# Mutating an antibody Fv against universal stress protein UspA

The surface of Rhodospirillales UspA covered by this antibody Fv combined beta strands, neighbouring helices rich in charged side chains, and a cluster of aspartates.

Target sequence: MYKDILLAIDIDDKSSWTASAPIAIELAEKFGATLHVMVVIPTFGSSLVANFFPKGYEKKTMEEAAARLHTWTKANIPSGIKKQHIVGHGRVYEEILRGAKETDCDLIILCDRRTDADMLGHNADKVAHQAKQSVLIVRH

Starting Fv: VH: QVQLVQSGAEVKKPGSSVKVSCKASGGEPPYVSDHWVRQAPGQGLEWIGRISTYNGRINYNQKFKGRATITADKSTSTAYMELSSLRSEDTAVYYCARREYDFINVSEYWGQGTLVTVSS VL: QIQLTQSPSSLSASVGDRVTITCSASSSINFLYWYQQKPGKAPKAWIYYTDILASGVPSRFSGSGSGTDYTLTISSLQPEDFATYYCQQTESKPPTFGGGTKVEIK

Modelled complex:
Amino acid sequence: MYKDILLAIDIDDKSSWTASAPIAIELAEKFGATLHVMVVIPTFGSSLVANFFPKGYEKKTMEEAAARLHTWTKANIPSGIKKQHIVGHGRVYEEILRGAKETDCDLIILCDRRTDADMLGHNADKVAHQAKQSVLIVRH
Amino acid sequence: QVQLVQSGAEVKKPGSSVKVSCKASGGEPPYVSDHWVRQAPGQGLEWIGRISTYNGRINYNQKFKGRATITADKSTSTAYMELSSLRSEDTAVYYCARREYDFINVSEYWGQGTLVTVSS
Amino acid sequence: QIQLTQSPSSLSASVGDRVTITCSASSSINFLYWYQQKPGKAPKAWIYYTDILASGVPSRFSGSGSGTDYTLTISSLQPEDFATYYCQQTESKPPTFGGGTKVEIK
């Protein structure tokens, strides 16, 4: 059934993954699937903001996010589950769609809107509307 | 950084088969998908199918399903596309293209092309 | 299947000109890809996901669009930009390409 499952989270917002991660884990165990865990560093499309940062800022920020994601998966995903780490940089819903496509995932799991700081909330609606894969929106 | 080298040109009779190889050199990231695209003389590009070598999934353009067979040999970093029951309209340059994803960035590399001529 | 219609099919332009190539999809898509092909050569990936330049692509190139209407723009045409440009969608099976736009020196 599902063989490659993408789990999109925000490491800095526990509400984005405390319900969805256990569900993703259970599904990965039941199907023997690889779990592709993804974070997105958002950009808001402002060229004026981009001009204020030194060259290479984005690469260093993505490397730091990858390190933090590795730490998160070691703590939160059982070692018996095959897993991969994905870092996106851009519009959150577009990067989730890109990540799912490039990893050939057949299921996307993400959480519904929680707070004003939950950058995955309204993006869940956009992903569900636009994705070609099955989407599981986890609610509380 | 990745180089794709395809097998040489072939001349075939209608009804026969052709198998084109595509050998990759360079590093191999965790996500690799090999695509096959053809271009008839003076024409545009037509997608044939793909194989995702990390999970083994294969997809075909329905136009070629039943005639195209896509495989890969991970130990030699070589992808193959076989097209059977050849017709004159199958005369084209056949390209392999490798799409790589390293958890952050996408890169796509193309082979040099293989001319397949089908003539009676 | 989604059909992609490119306009124009060919154009002649001078070095330094601003060039715009359009690609219209028969139904709405989220992303479009662009390829550059020179005579006798394989295509090269040029723009991913509507507006992300492939490695080594000069900044004079840009992509934009949404829904059914997408563009590739060259802000100041250079001699090495004379080629055929193809758009591609991969969201509806099978992936399809546009018919191409040949950019020639005037």

All structures and binding effects here came from computation, not measurement. Numbering runs sequentially along each chain, and each variant was built on the best design so far and compared with it.

## Light-chain Y49L

Light-chain Y49, in CDR-L2, lay against target R98, K101 and E102 and hydrogen-bonded to E102. Introducing leucine was predicted to lower binding sharply. No reliable pose emerged, but leucine lacks both the flat ring and the hydroxyl, and either loss could have mattered.

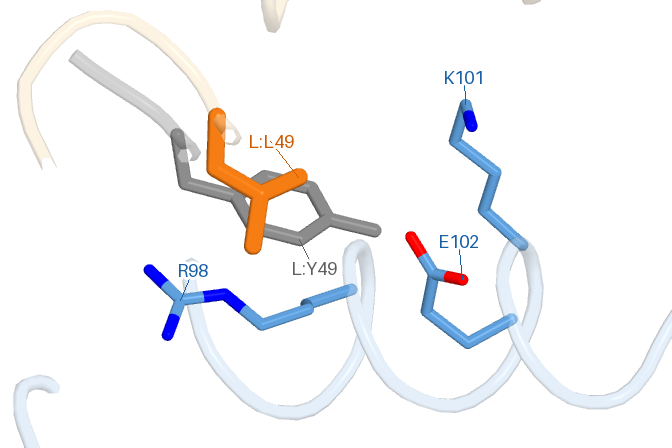
Light-chain Y49L, with the old side chain gray, the new one orange, and target R98, K101 and E102 blue. Each close-up shows one of several predicted models, with close polar atoms joined by dashes; only those that persist from model to model count as bonds in the text.

## Heavy-chain F103D

Heavy-chain F103, in CDR-H3, rested on target strand residues Q84 and H85. The prediction for aspartate was strongly affinity-reducing. The complex could not be modelled with confidence; perhaps this loop, as then arranged, could not accommodate a small charged group in place of the ring.

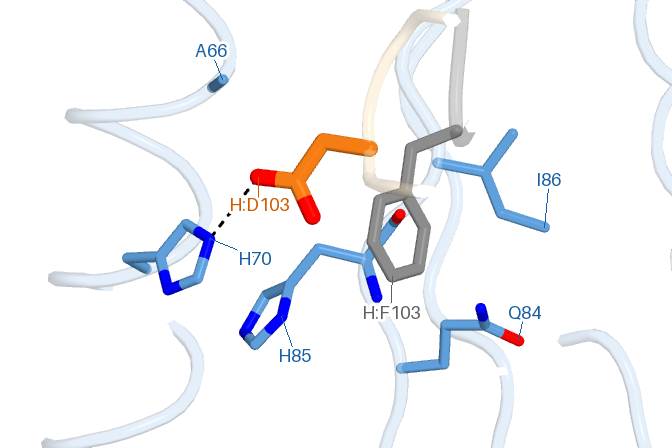
Heavy-chain F103D near target A66, Q84, H85 and I86.

## Heavy-chain R99S

Heavy-chain R99, in CDR-H3, formed a salt bridge with target E102. With serine, predicted affinity fell steeply. The binding geometry was uncertain, though a short, neutral side chain presumably left that glutamate without its charge partner.

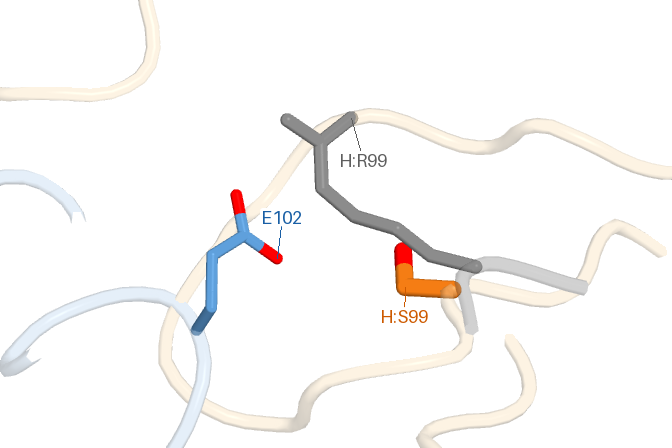
Heavy-chain R99S laid onto the earlier design's pose, beside target E102.

## Heavy-chain Y101H

Heavy-chain Y101, also in CDR-H3, sat against target I86, E102 and T103. Introducing histidine was expected to weaken binding greatly. There was no trustworthy pose to inspect, but the smaller, more polar ring probably covered this partly hydrophobic patch poorly.

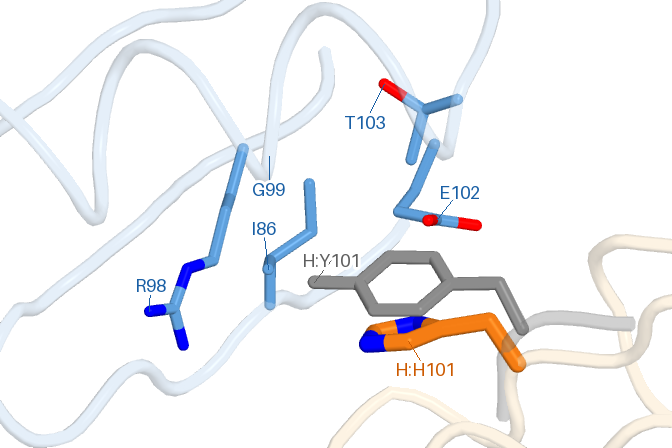
Heavy-chain Y101H among target I86, G99, E102 and T103.

## Heavy-chain Y54H

Heavy-chain Y54, in CDR-H2, touched target H36 and T103 and hydrogen-bonded to the T103 backbone. Histidine was computed to be affinity-enhancing, and this variant became the best design so far.

The new ring kept both interactions with T103 and gave up H36. It may have made the same hydrogen bond with less crowding, although the contacts alone did not explain the gain.

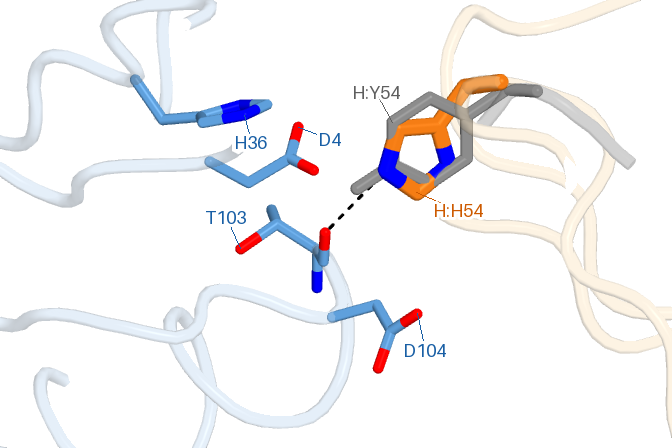
Heavy-chain Y54H with target D4, H36, T103 and D104.

## Heavy-chain Y101W

With heavy-chain Y54H carried forward, tryptophan replaced the tyrosine covering target I86, E102 and T103. Predicted affinity stayed about where it was, and the mutation was not kept.

Tryptophan contacted I86, G99 and E102, while heavy-chain F103 lost a backbone hydrogen bond to target V87. A larger aromatic apparently served here without adding any net benefit.

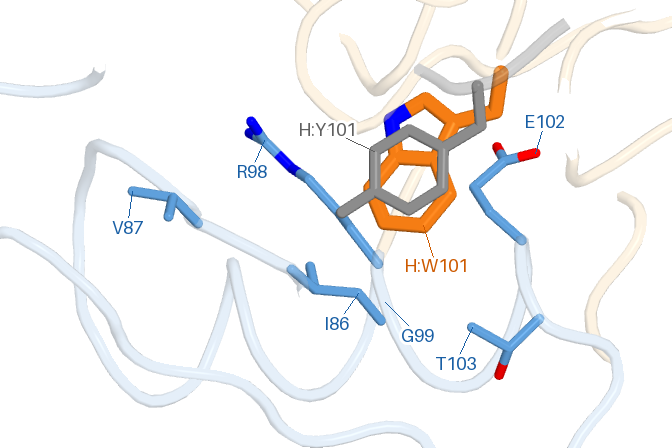
Heavy-chain Y101W beside target I86, V87, G99 and E102.

## Heavy-chain I104G

Heavy-chain I104, in CDR-H3, leaned on target M62, and its backbone hydrogen-bonded to target R98. Introducing glycine was predicted to raise binding greatly, making heavy-chain Y54H + I104G the best design so far.

Glycine formed a backbone-to-backbone hydrogen bond with target V87. Heavy-chain F103 gave up its own bond to V87 and moved from target H85 to M62, while heavy-chain Y31 and Y101 gained contact with target I86 and G99, respectively. Removing the branched side chain probably let the loop settle more comfortably along the strand.

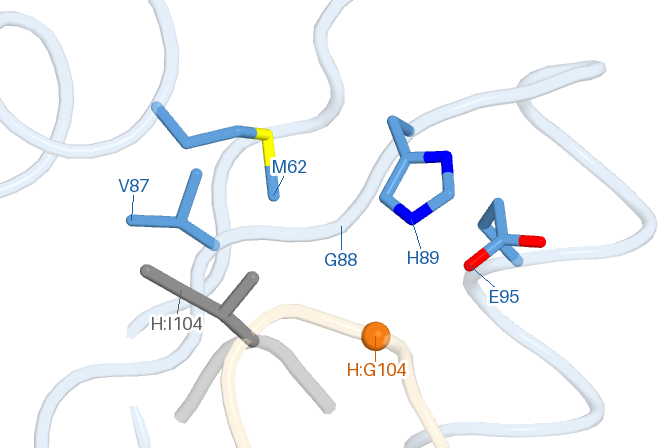
Heavy-chain I104G near target M62, V87 and G88.

## Heavy-chain G104Y

The new glycine, bonded to the backbone of target V87, was changed to tyrosine. This was modelled as affinity-reducing, so glycine stayed.

Tyrosine reverted to isoleucine's contacts with target M62 and R98, losing the V87 bond, and light-chain Y49 came away from target K101. Both bulky residues thus seemed to keep this position from pairing with the strand.

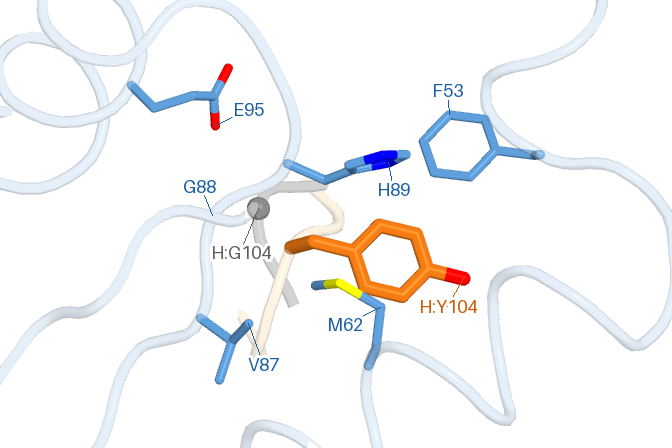
Heavy-chain G104Y with target F53, M62, V87 and E95.

## Light-chain I52E

Light-chain I52, in CDR-L2, only grazed target R98. With glutamate, computed affinity hardly moved, and isoleucine was retained.

Glutamate made a salt bridge with R98, which heavy-chain Y101 now touched as well, but light-chain Y49 lost its packing against target E102. These changes may have cancelled, or the bridge may have only repaid the cost of stripping water from its charges.

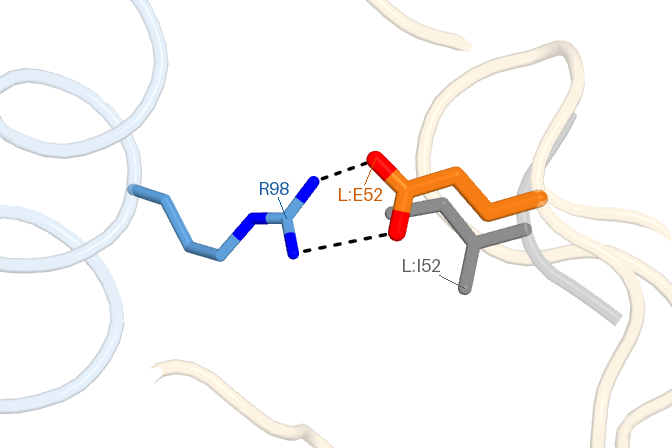
Light-chain I52E beside target R98.

## Heavy-chain P29A

Heavy-chain P29, in CDR-H1, had no lasting contact with the target. Introducing alanine was predicted to leave binding essentially intact, and it was not adopted. Alanine also stayed clear of the target. Nearby heavy-chain Y31 gained a hydrogen bond to target Q84, seemingly worth little overall.

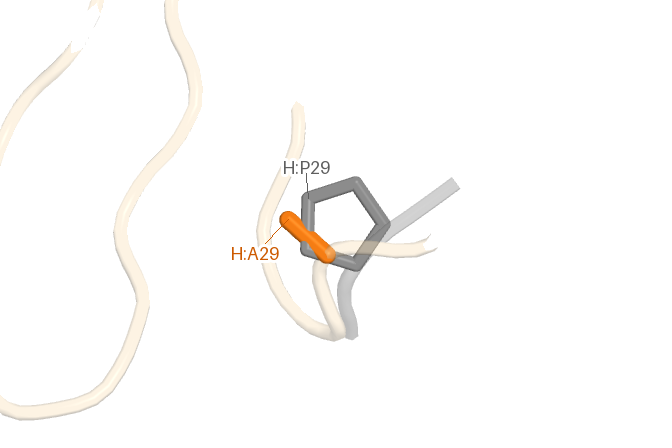
Heavy-chain P29A, with no target residue close enough to draw.

## Heavy-chain R50K

Heavy-chain R50, in CDR-H2, was salt-bridged to target D104. The prediction for lysine was roughly affinity-neutral, so arginine remained.

Lysine scarcely reached D104. The bridge may have been dispensable because heavy-chain N55 and R57 also engaged that aspartate, and lysine preserved the local positive charge.

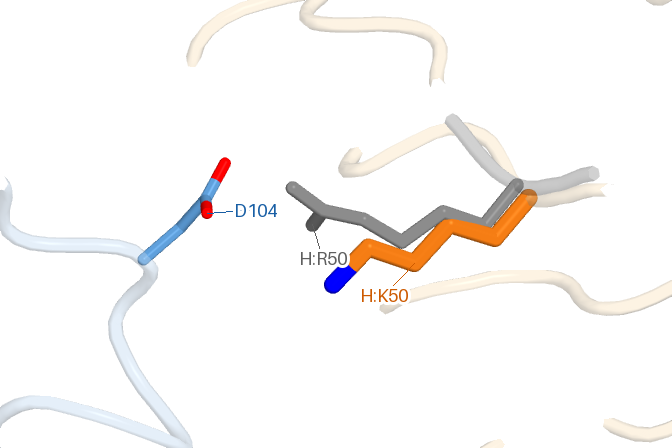
Heavy-chain R50K next to target D104.

## Light-chain T90G

Light-chain T90, in CDR-L3, hydrogen-bonded to target K101 through both backbone and side chain. With glycine, modelled affinity held about level, and the mutation was left out.

The backbone bond survived, and heavy-chain F103 picked up a contact with target E63. The threonine hydroxyl appeared to contribute little on balance.

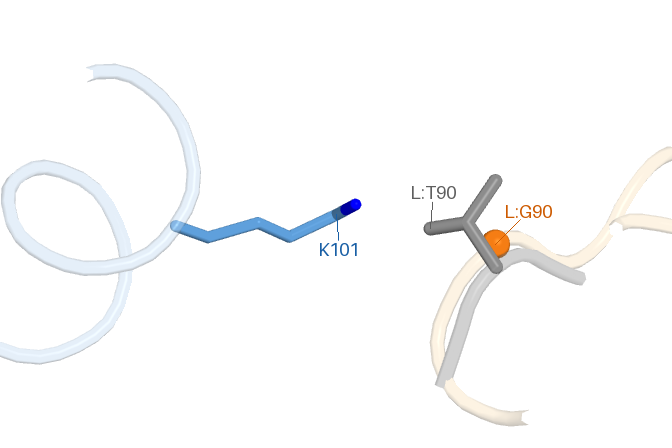
Light-chain T90G beside target K101.

## Heavy-chain F103Y

In the best design so far, heavy-chain F103 rested on target helix residues M62 and A66. Introducing tyrosine was expected to leave binding much the same, and phenylalanine stayed. Tyrosine kept both contacts and added target V87, suggesting room for a hydroxyl but no need for one.

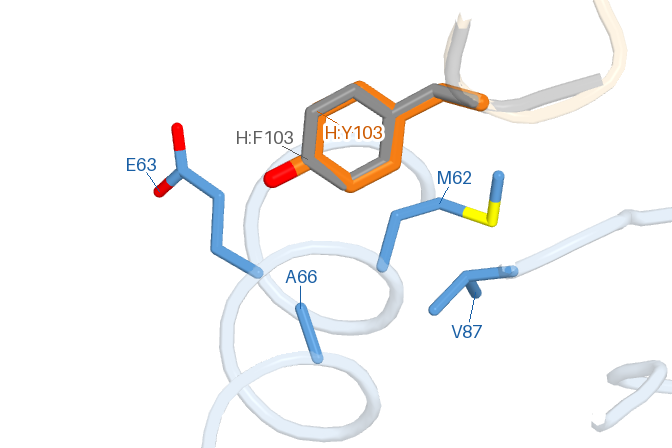
Heavy-chain F103Y among target M62, E63, A66 and V87.

## Heavy-chain F103D on Y54H + I104G

Aspartate again replaced heavy-chain F103, whose ring now lay on target M62 and A66. The mutation was computed to be about affinity-neutral and was not carried forward.

Aspartate contacted target V87 and hydrogen-bonded to its backbone, while heavy-chain G104 lost its bond there. The same mutation had been very costly in the starting design. Plausibly the neighbouring glycine allowed this alternative grip on the strand, though the two backgrounds also differed at heavy-chain position 54.

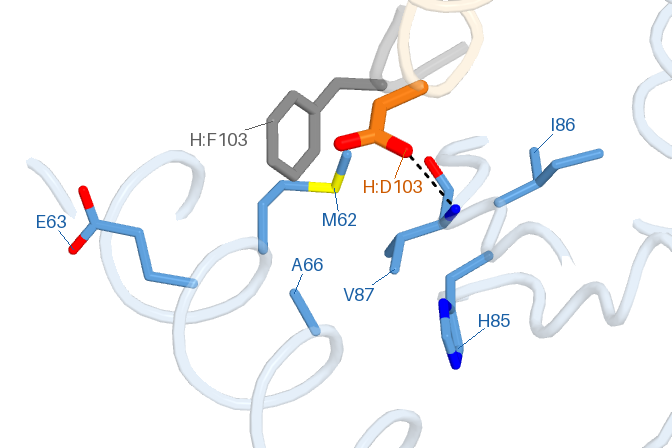
Heavy-chain F103D with target M62, A66, I86 and V87.

## Heavy-chain Y101Q

Heavy-chain Y101 now covered target I86, G99, E102 and T103. With glutamine, predicted affinity dropped sharply, so tyrosine was kept.

Of those contacts, glutamine held only E102. Heavy-chain R99 and F103 lost packing against target E102 and M62, respectively, although light-chain F31 gained target R98. Together with the histidine and tryptophan variants, this suggested that the site needed a large, mostly nonpolar ring.

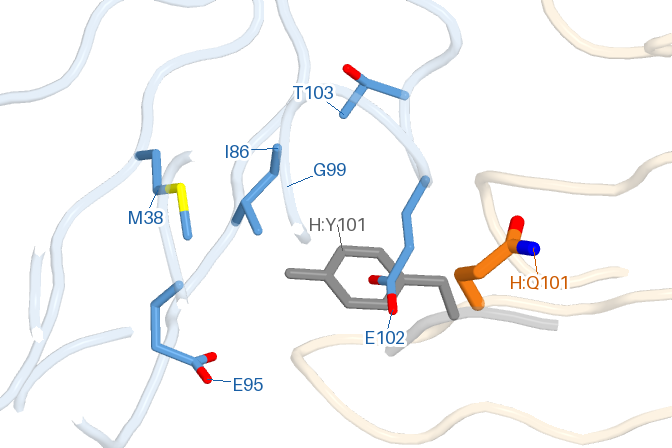
Heavy-chain Y101Q among target I86, G99, E102 and T103.

## Heavy-chain Y54H + I104G and what the target wanted

The best design overall was heavy-chain Y54H + I104G, with a confidently modelled interface and far better predicted binding than the start.

Final Fv: VH: QVQLVQSGAEVKKPGSSVKVSCKASGGEPPYVSDHWVRQAPGQGLEWIGRISTHNGRINYNQKFKGRATITADKSTSTAYMELSSLRSEDTAVYYCARREYDFGNVSEYWGQGTLVTVSS VL: QIQLTQSPSSLSASVGDRVTITCSASSSINFLYWYQQKPGKAPKAWIYYTDILASGVPSRFSGSGSGTDYTLTISSLQPEDFATYYCQQTESKPPTFGGGTKVEIK

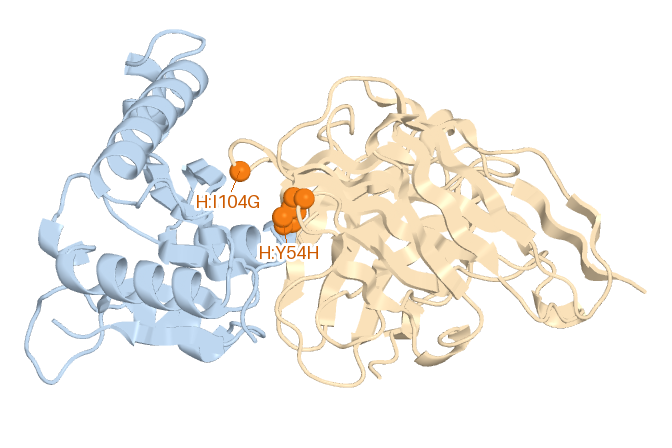
The whole final complex, with the target pale blue, the binder pale orange, and heavy-chain Y54H + I104G marked by orange spheres.

The predictions favored surrounding target E102 with arginine at heavy-chain 99, tyrosine at light-chain 49, and tyrosine or tryptophan at heavy-chain 101, where the ring also reached target I86. They preferred glycine at heavy-chain 104, paired with the backbone of target V87, and histidine over tyrosine at heavy-chain 54. Heavy-chain Y31 lay over target H36, and heavy-chain R57 bridged to target D4, D104 and D106, but neither was mutated, so their importance went untested.

Heavy-chain 29 and 50 and light-chain 52 and 90 tolerated the mutations tried, whereas heavy-chain 103 accepted aspartate only in the Y54H + I104G background. The predictions argued against smaller side chains at heavy-chain 99 and 101 or light-chain 49, and against bulk at heavy-chain 104. An extra salt bridge or hydrogen bond at the margins brought no predicted gain; the largest came from removing a side chain, which apparently let CDR-H3 fit the strand.